Minibinder substitutions against a PepSY-like domain protein

The target is a beta-lactamase-inhibitor-like PepSY-like domain-containing protein from Bacteroidota.

Target sequence: MKKLLIIAAVISTLSAAATNTPEAVTDRVLKAFKETFREARDITWHNYPEYFQANFKQAEVQIRAQFSDDGTLLKTIRYYGEEQLLPNVVARLKKRYAGKEIYGVTETSSNDDVNFVINLRDEDHYYIVTSDVFGNLQQTDKFKRADK

Starting binder: QSEEERKKLKKEMLKEMFKLYEKVFEMMFNGGDDPSPEESEEIFQIMQMYDEFVEQFQEFKEREKQQ

Structure prediction before any mutation:
Amino acid sequence: MKKLLIIAAVISTLSAAATNTPEAVTDRVLKAFKETFREARDITWHNYPEYFQANFKQAEVQIRAQFSDDGTLLKTIRYYGEEQLLPNVVARLKKRYAGKEIYGVTETSSNDDVNFVINLRDEDHYYIVTSDVFGNLQQTDKFKRADK
Amino acid sequence: QSEEERKKLKKEMLKEMFKLYEKVFEMMFNGGDDPSPEESEEIFQIMQMYDEFVEQFQEFKEREKQQ
Repeated sequence: MKKLLIIAAVISTLSAAATNTPEAVTDRVLKAFKETFREARDITWHNYPEYFQANFKQAEVQIRAQFSDDGTLLKTIRYYGEEQLLPNVVARLKKRYAGKEIYGVTETSSNDDVNFVINLRDEDHYYIVTSDVFGNLQQTDKFKRADK
Repeated sequence: QSEEERKKLKKEMLKEMFKLYEKVFEMMFNGGDDPSPEESEEIFQIMQMYDEFVEQFQEFKEREKQQ
């Protein structure tokens, strides 16, 4: 619970315009959701100005899926660890970042594009690396872990 | 002068958001217990904030290349 209180404090300072009682998600959106994510569990819906978002779990992956009001899937964001990342990307990461831990992946799918933001660390540094599905890696940042 | 200060501030903010992401990821995937519904939603919100900040930082760097 103490960790949750720290998280809640950060959320309170950055709250978006989410609604307490969102407009009912349309049947069109619900149908599109069920057809796309057949085994979704722990589903919650959030109304934003430009889309409806479902937050849910499927298998061992946590997912945000964004729909237009006509039921078009606009974007899917998946959160997972190394074990769910494409093996070819993992192989290239381990070659270029030998000895560093892959500890978080954000996969974004929209407009037939898929990209990955991969978070890596070693004892001294954090790394942010992007990749496409072919394993073309680009390091976008590196910073020291210790405040010194 | 002020551009260099803004770059440094943005990078320091990214580092702090990265540290928060690290803690949340450990709670989500390395914790022994499943998060409660309330905890799960807070985890989603933090992940979403991190994604948005990383995206903004990448867009900032892309604009600098075009100058």

All structures and binding outcomes here are computed predictions, with no experiment behind them.

The first trial is Phe44Asn, and the takeaway is that predicted binding deteriorates. In the binder's second helix, Phe44 lies against target Asn55, Phe56, Gln62, Ile63, Arg64 and Tyr79. The small, polar asparagine reaches only Asn55, probably leaving this broad patch poorly covered. The starting design remains the running best.

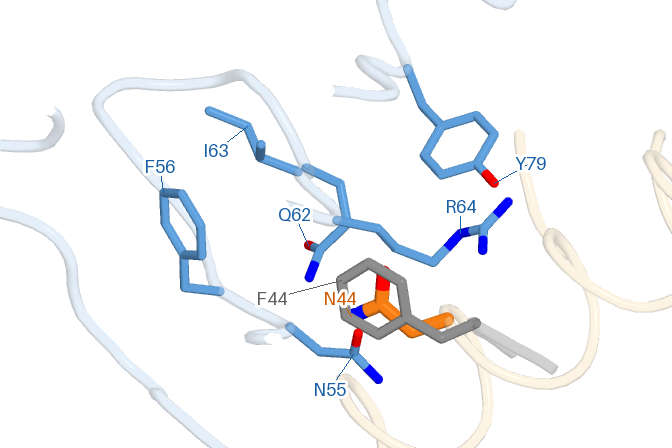
Phe44Asn near target Asn55, Phe56, Gln62, Ile63, Arg64 and Tyr79, with the old side chain gray, the new one orange and target residues blue. Each close-up shows one of several predicted models, with close polar atoms joined by dashes; only those that persist from model to model count as bonds in the text.

The binder with Glu26Ala+Glu41Trp+Glu42Asp is predicted to underperform the running best by far. Glu26 normally forms a salt bridge with target Arg121, Glu41 hydrogen-bonds to target Thr44, His46 and Asn55, and Glu42 has no lasting partner. Removing the first two carboxylates could be costly, but the variant has no reliable placement on the target and the effects cannot be separated.

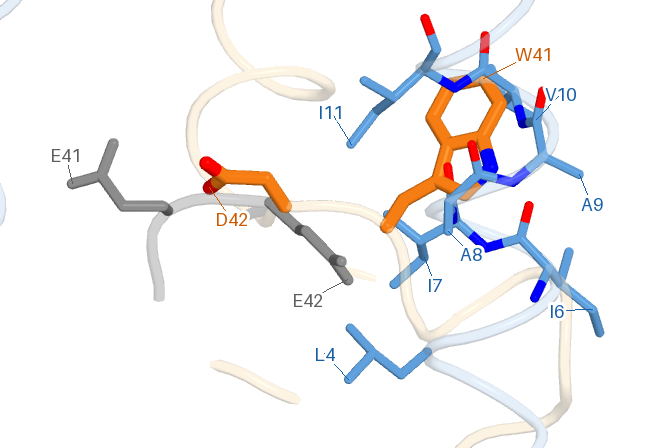
Glu41Trp and Glu42Asp, laid onto the earlier design's pose, near target Leu4 and Ile6 through Ile11.

The Tyr50Phe variant is predicted to bind the target worse. Binder Tyr50 rests on target Asn119 and hydrogen-bonds to it, whereas phenylalanine only grazes it. The hydroxyl therefore seems to matter, although binder Lys11 also loses its salt bridge to target Asp141.

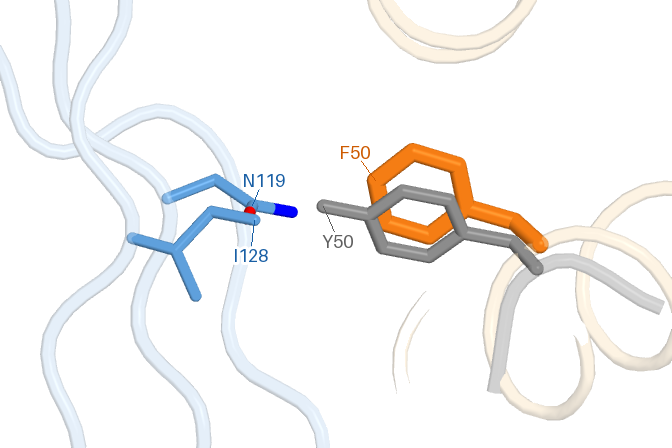
Tyr50Phe with target Asn119 and Ile128.

Against the running best, Phe57Tyr computes as positive for binding. Binder Phe57 sits against target Asp141. Tyrosine keeps that contact, adds a hydrogen bond to it and also touches target Thr140. A ring that can donate a hydrogen bond plausibly suits a neighboring carboxylate better. This variant becomes the running best.

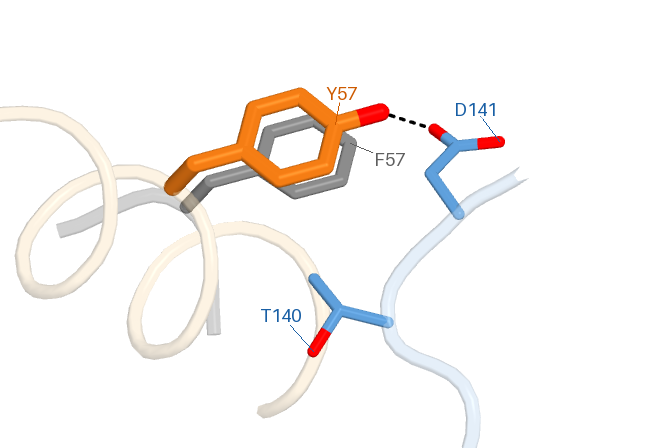
Phe57Tyr with target Thr140 and Asp141.

Next, Leu9Ala+Phe18Val+Met47Trp versus the running best: the variant is expected to bind tighter. Binder position 9 makes no persistent contact either way. In the first helix, Val18 gives up the phenylalanine's contacts with target Tyr103 and Asn119, keeps Tyr126 and Ile128, and touches Phe143. In the second, Trp47 keeps the methionine's contact with target Tyr79 and extends to Gln62. The larger ring may cover more surface, but no substitution can be credited alone. All three are carried forward.

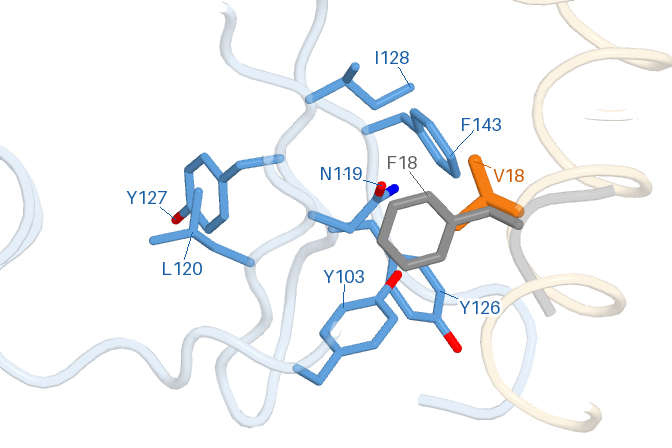
Phe18Val with target Tyr103, Asn119, Tyr126, Ile128 and Phe143.

The takeaway for Val54Leu is a drop in predicted binding. Binder Val54 only brushes target Val117, while leucine presses against both Val117 and Ile128. However, binder Tyr21 loses target Tyr103 and Gly104, and binder Phe25 also loses Tyr103. The extra bulk may gain local contact at the first helix's expense.

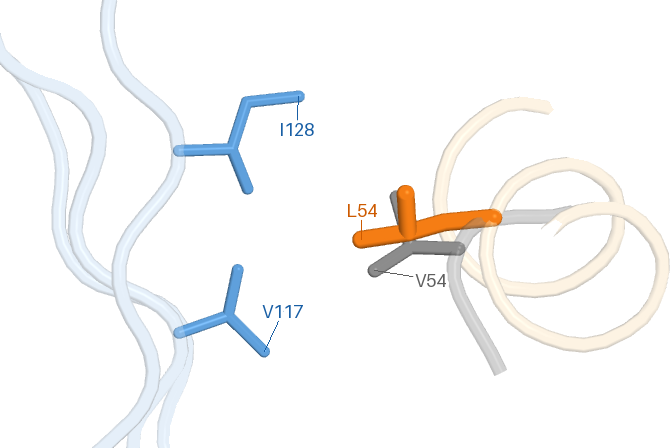
Val54Leu with target Val117 and Ile128.

The binder with Phe25Thr is predicted to outbind the running best, and replaces it. Phe25 lies across target Tyr80, Gly81, Tyr103 and Gly104, while threonine just skims the last two. Elsewhere, binder Lys15 gains a salt bridge to target Asp147, and binder Tyr21 a hydrogen bond to target Asn119. The local contacts do not explain the gain, though a smaller side chain may let the helix settle better.

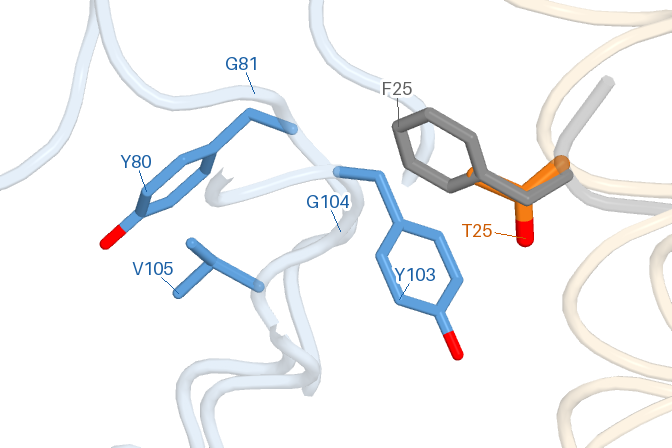
Phe25Thr with target Tyr80, Gly81, Tyr103 and Gly104.

The Lys15Phe+Met49Ala+Glu64Val variant is expected to bind much worse. Binder Lys15 touches target Phe143, hydrogen-bonds to the Lys144 backbone and pairs with Asp147. Phenylalanine touches Phe143 and Ala146 but can make neither polar link. Binder Ala49 loses the methionine's contact with target Ile11, and binder position 64 stays uninvolved. Binder Lys11 also lets go of target Asp141 and Lys142. The lost polar links are a plausible cause, though not an isolated one.

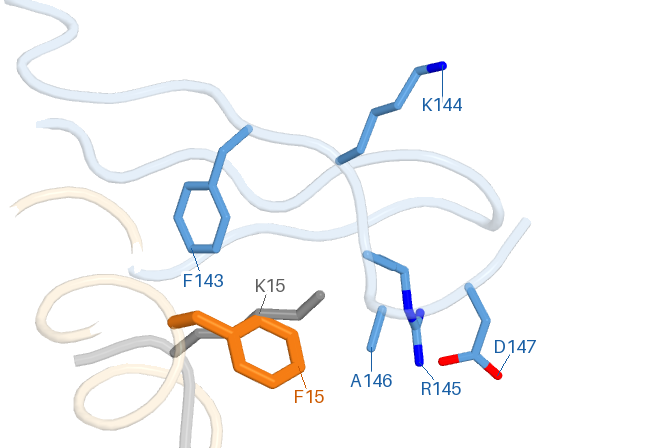
Lys15Phe with target Phe143 through Asp147.

For Lys11Arg+Met28Arg+Phe53Val, the computed outcome is strongly negative for binding. Binder Lys11 pairs with target Asp141, lies against Phe143 and hydrogen-bonds to the Lys142 backbone, but here the arginine only grazes Lys144. Binder Arg28 keeps the methionine's contact with target Gln62 and adds hydrogen bonds to it and the Glu60 backbone. Binder position 53 has no lasting target contact with either residue. The binder shifts, and this trial cannot show which substitution moves it.

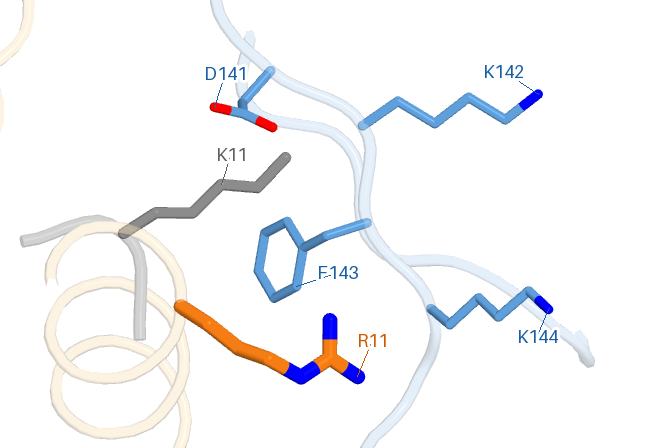
Lys11Arg with target Asp141 through Lys144.

With Gln45Thr set against the running best, the variant is predicted to bind far more weakly. Neither residue at binder position 45 contacts the target steadily, yet the pose moves and binder Lys11 loses target Asp141 and Lys142. Direct contacts do not explain this. Threonine's lower helix propensity might contribute.

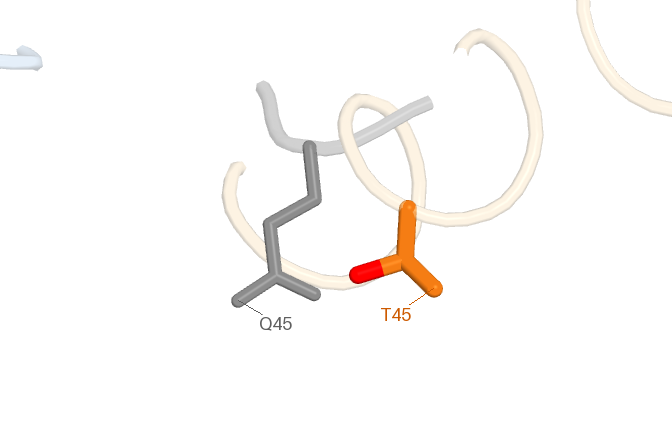
Gln45Thr, with no target residue close enough to draw.

For Asp51Phe, the takeaway is that predicted binding deteriorates sharply. Binder Asp51 forms a salt bridge with target Arg64 and a hydrogen bond with Tyr79. Phenylalanine can replace neither and instead meets target Thr106, Thr108 and Val117 as the binder shifts. The new packing apparently does not make up for the lost charge pairing.

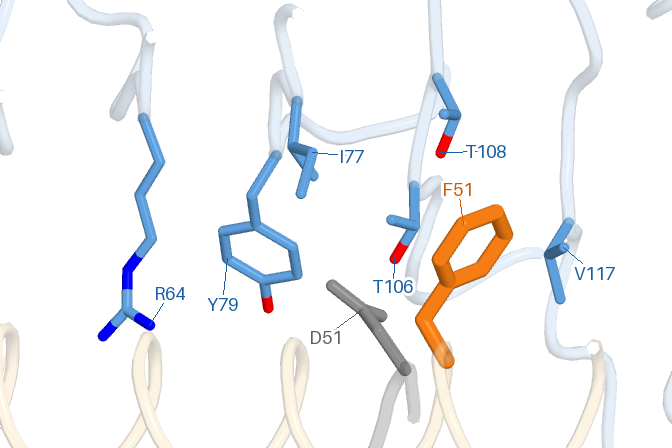
Asp51Phe with target Arg64, Tyr79, Thr106, Thr108 and Val117.

The binder with Lys11Arg alone roughly matches the running best in predicted binding and is not carried forward. Arginine reproduces the lysine's contacts with target Asp141, Lys142 and Phe143, so either long, positive side chain seems to serve. The earlier loss with Lys11Arg+Met28Arg+Phe53Val therefore probably involves the other substitutions.

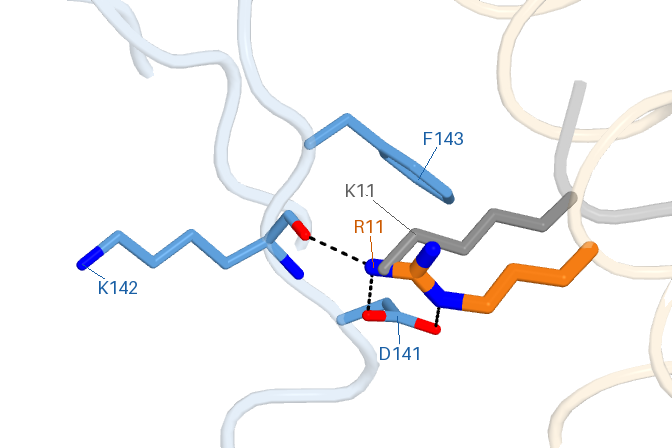
Lys11Arg with target Asp141, Lys142 and Phe143.

The Lys11Arg+Lys15Phe+Gln48Glu variant is modelled as binding far worse. Binder Glu48 keeps the glutamine's hydrogen bonds to target Tyr48 and Gln53, and trades the one to Arg64 for a salt bridge. But the pose shifts, binder Arg11 has no stable partner, and binder Phe15 touches target Tyr126, Phe143 and Ala146 without the lysine's polar links. Lys15Phe has now appeared in two large losses, making it a suspect, though never tested alone.

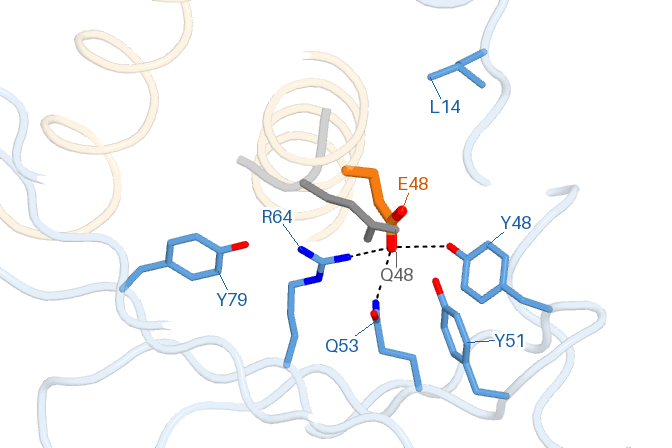
Gln48Glu with target Tyr48, Gln53, Arg64 and Tyr79.

Compared with the running best, Glu12Ser+Gln48Asn+Tyr50Ser computes as very negative for binding. Binder position 12 has no steady contact before or after. Binder Asn48 loses the glutamine's bonds to target Tyr48, Gln53 and Arg64, binder Ser50 loses target Asn119, and the binder adopts a different pose. Both replacements are polar but may be too short to reach these partners.

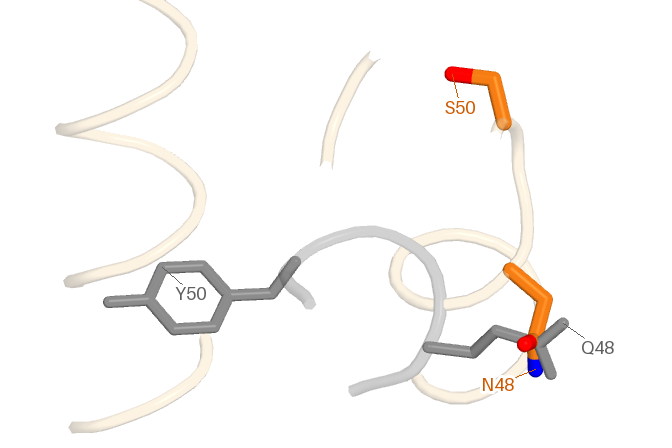
Gln48Asn and Tyr50Ser, with the old binder laid onto the new pose and no target residue close enough to draw.

Gln45Arg versus the running best: the variant's predicted binding is much weaker. Where the glutamine has no lasting contact, arginine brushes target Leu14. As with threonine, the binder shifts and its Lys11 loses target Asp141 and Lys142. Arginine is comfortable in helices, so helix propensity cannot account for both results, and this position's sensitivity remains unexplained.

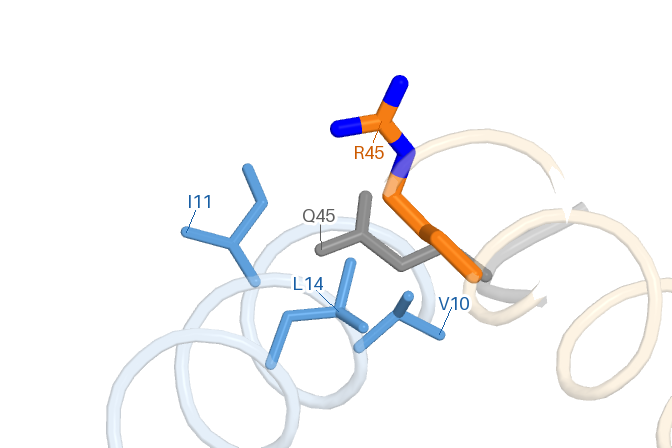
Gln45Arg, with the old binder laid onto the new pose, near target Val10, Ile11 and Leu14.

The takeaway for Tyr21Gln+Phe44Tyr+Tyr50Glu is a steep fall in predicted binding. In the running best, binder Tyr21 and Tyr50 both hydrogen-bond to target Asn119, Tyr21 also covers target Tyr103 and Gly104, and Phe44 occupies the patch around target Ile63. Changing all three rings may disturb too much at once, but the variant has no dependable pose from which to assign a cause.

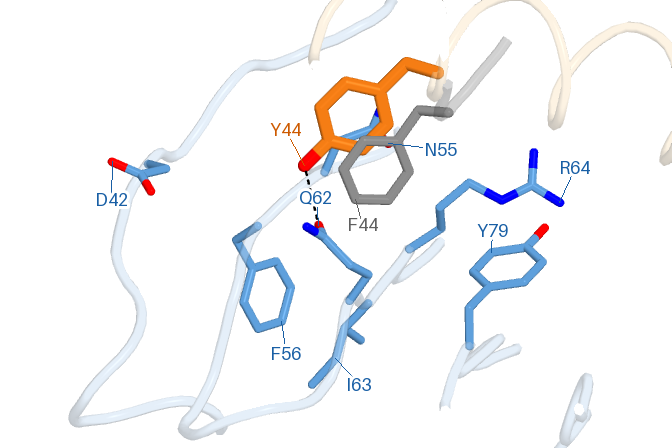
Phe44Tyr with target Asn55, Phe56, Gln62, Ile63, Arg64 and Tyr79.

The best design overall carries Leu9Ala+Phe18Val+Phe25Thr+Met47Trp+Phe57Tyr. It is predicted to bind far better than the start, with a confidently modelled interface.

Final binder: QSEEERKKAKKEMLKEMVKLYEKVTEMMFNGGDDPSPEESEEIFQIWQMYDEFVEQYQEFKEREKQQ

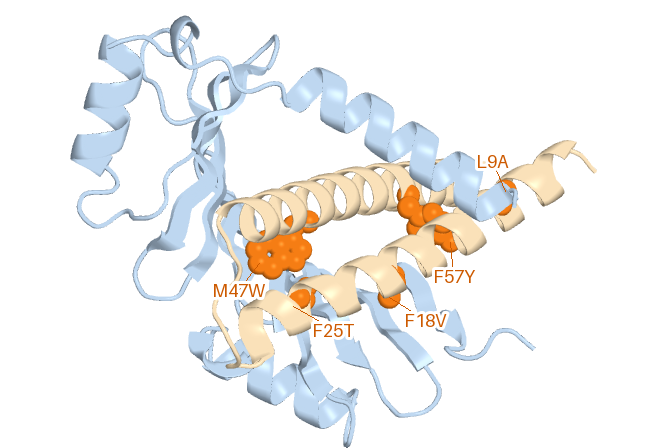
The final complex, with the target pale blue, the binder pale orange and side chains that differ from the start as orange spheres.

For this target, the predictions favor a binder that combines aromatic packing with well-placed polar groups. On the second helix, that means Phe44 over the patch around target Ile63, Asp51 paired with target Arg64, and tyrosines at 50 and 57 bonding to target Asn119 and Asp141. On the first, they favor lysine or arginine at 11 facing target Asp141, and a small residue such as threonine at 25.

With less direct evidence, the predictions support keeping binder Lys15 by target Asp147, Tyr21 by target Asn119, Glu22 and Glu26 by target Arg121, Glu41 by target His46, and Gln48 by target Gln53. Binder Val18 and Trp47 are supported only together with Ala9. The changes to avoid are stripping the polar groups from binder positions 50 and 51, putting asparagine at 44, enlarging Val54 to leucine, and replacing Gln45 with threonine or arginine, even though that glutamine makes no steady contact.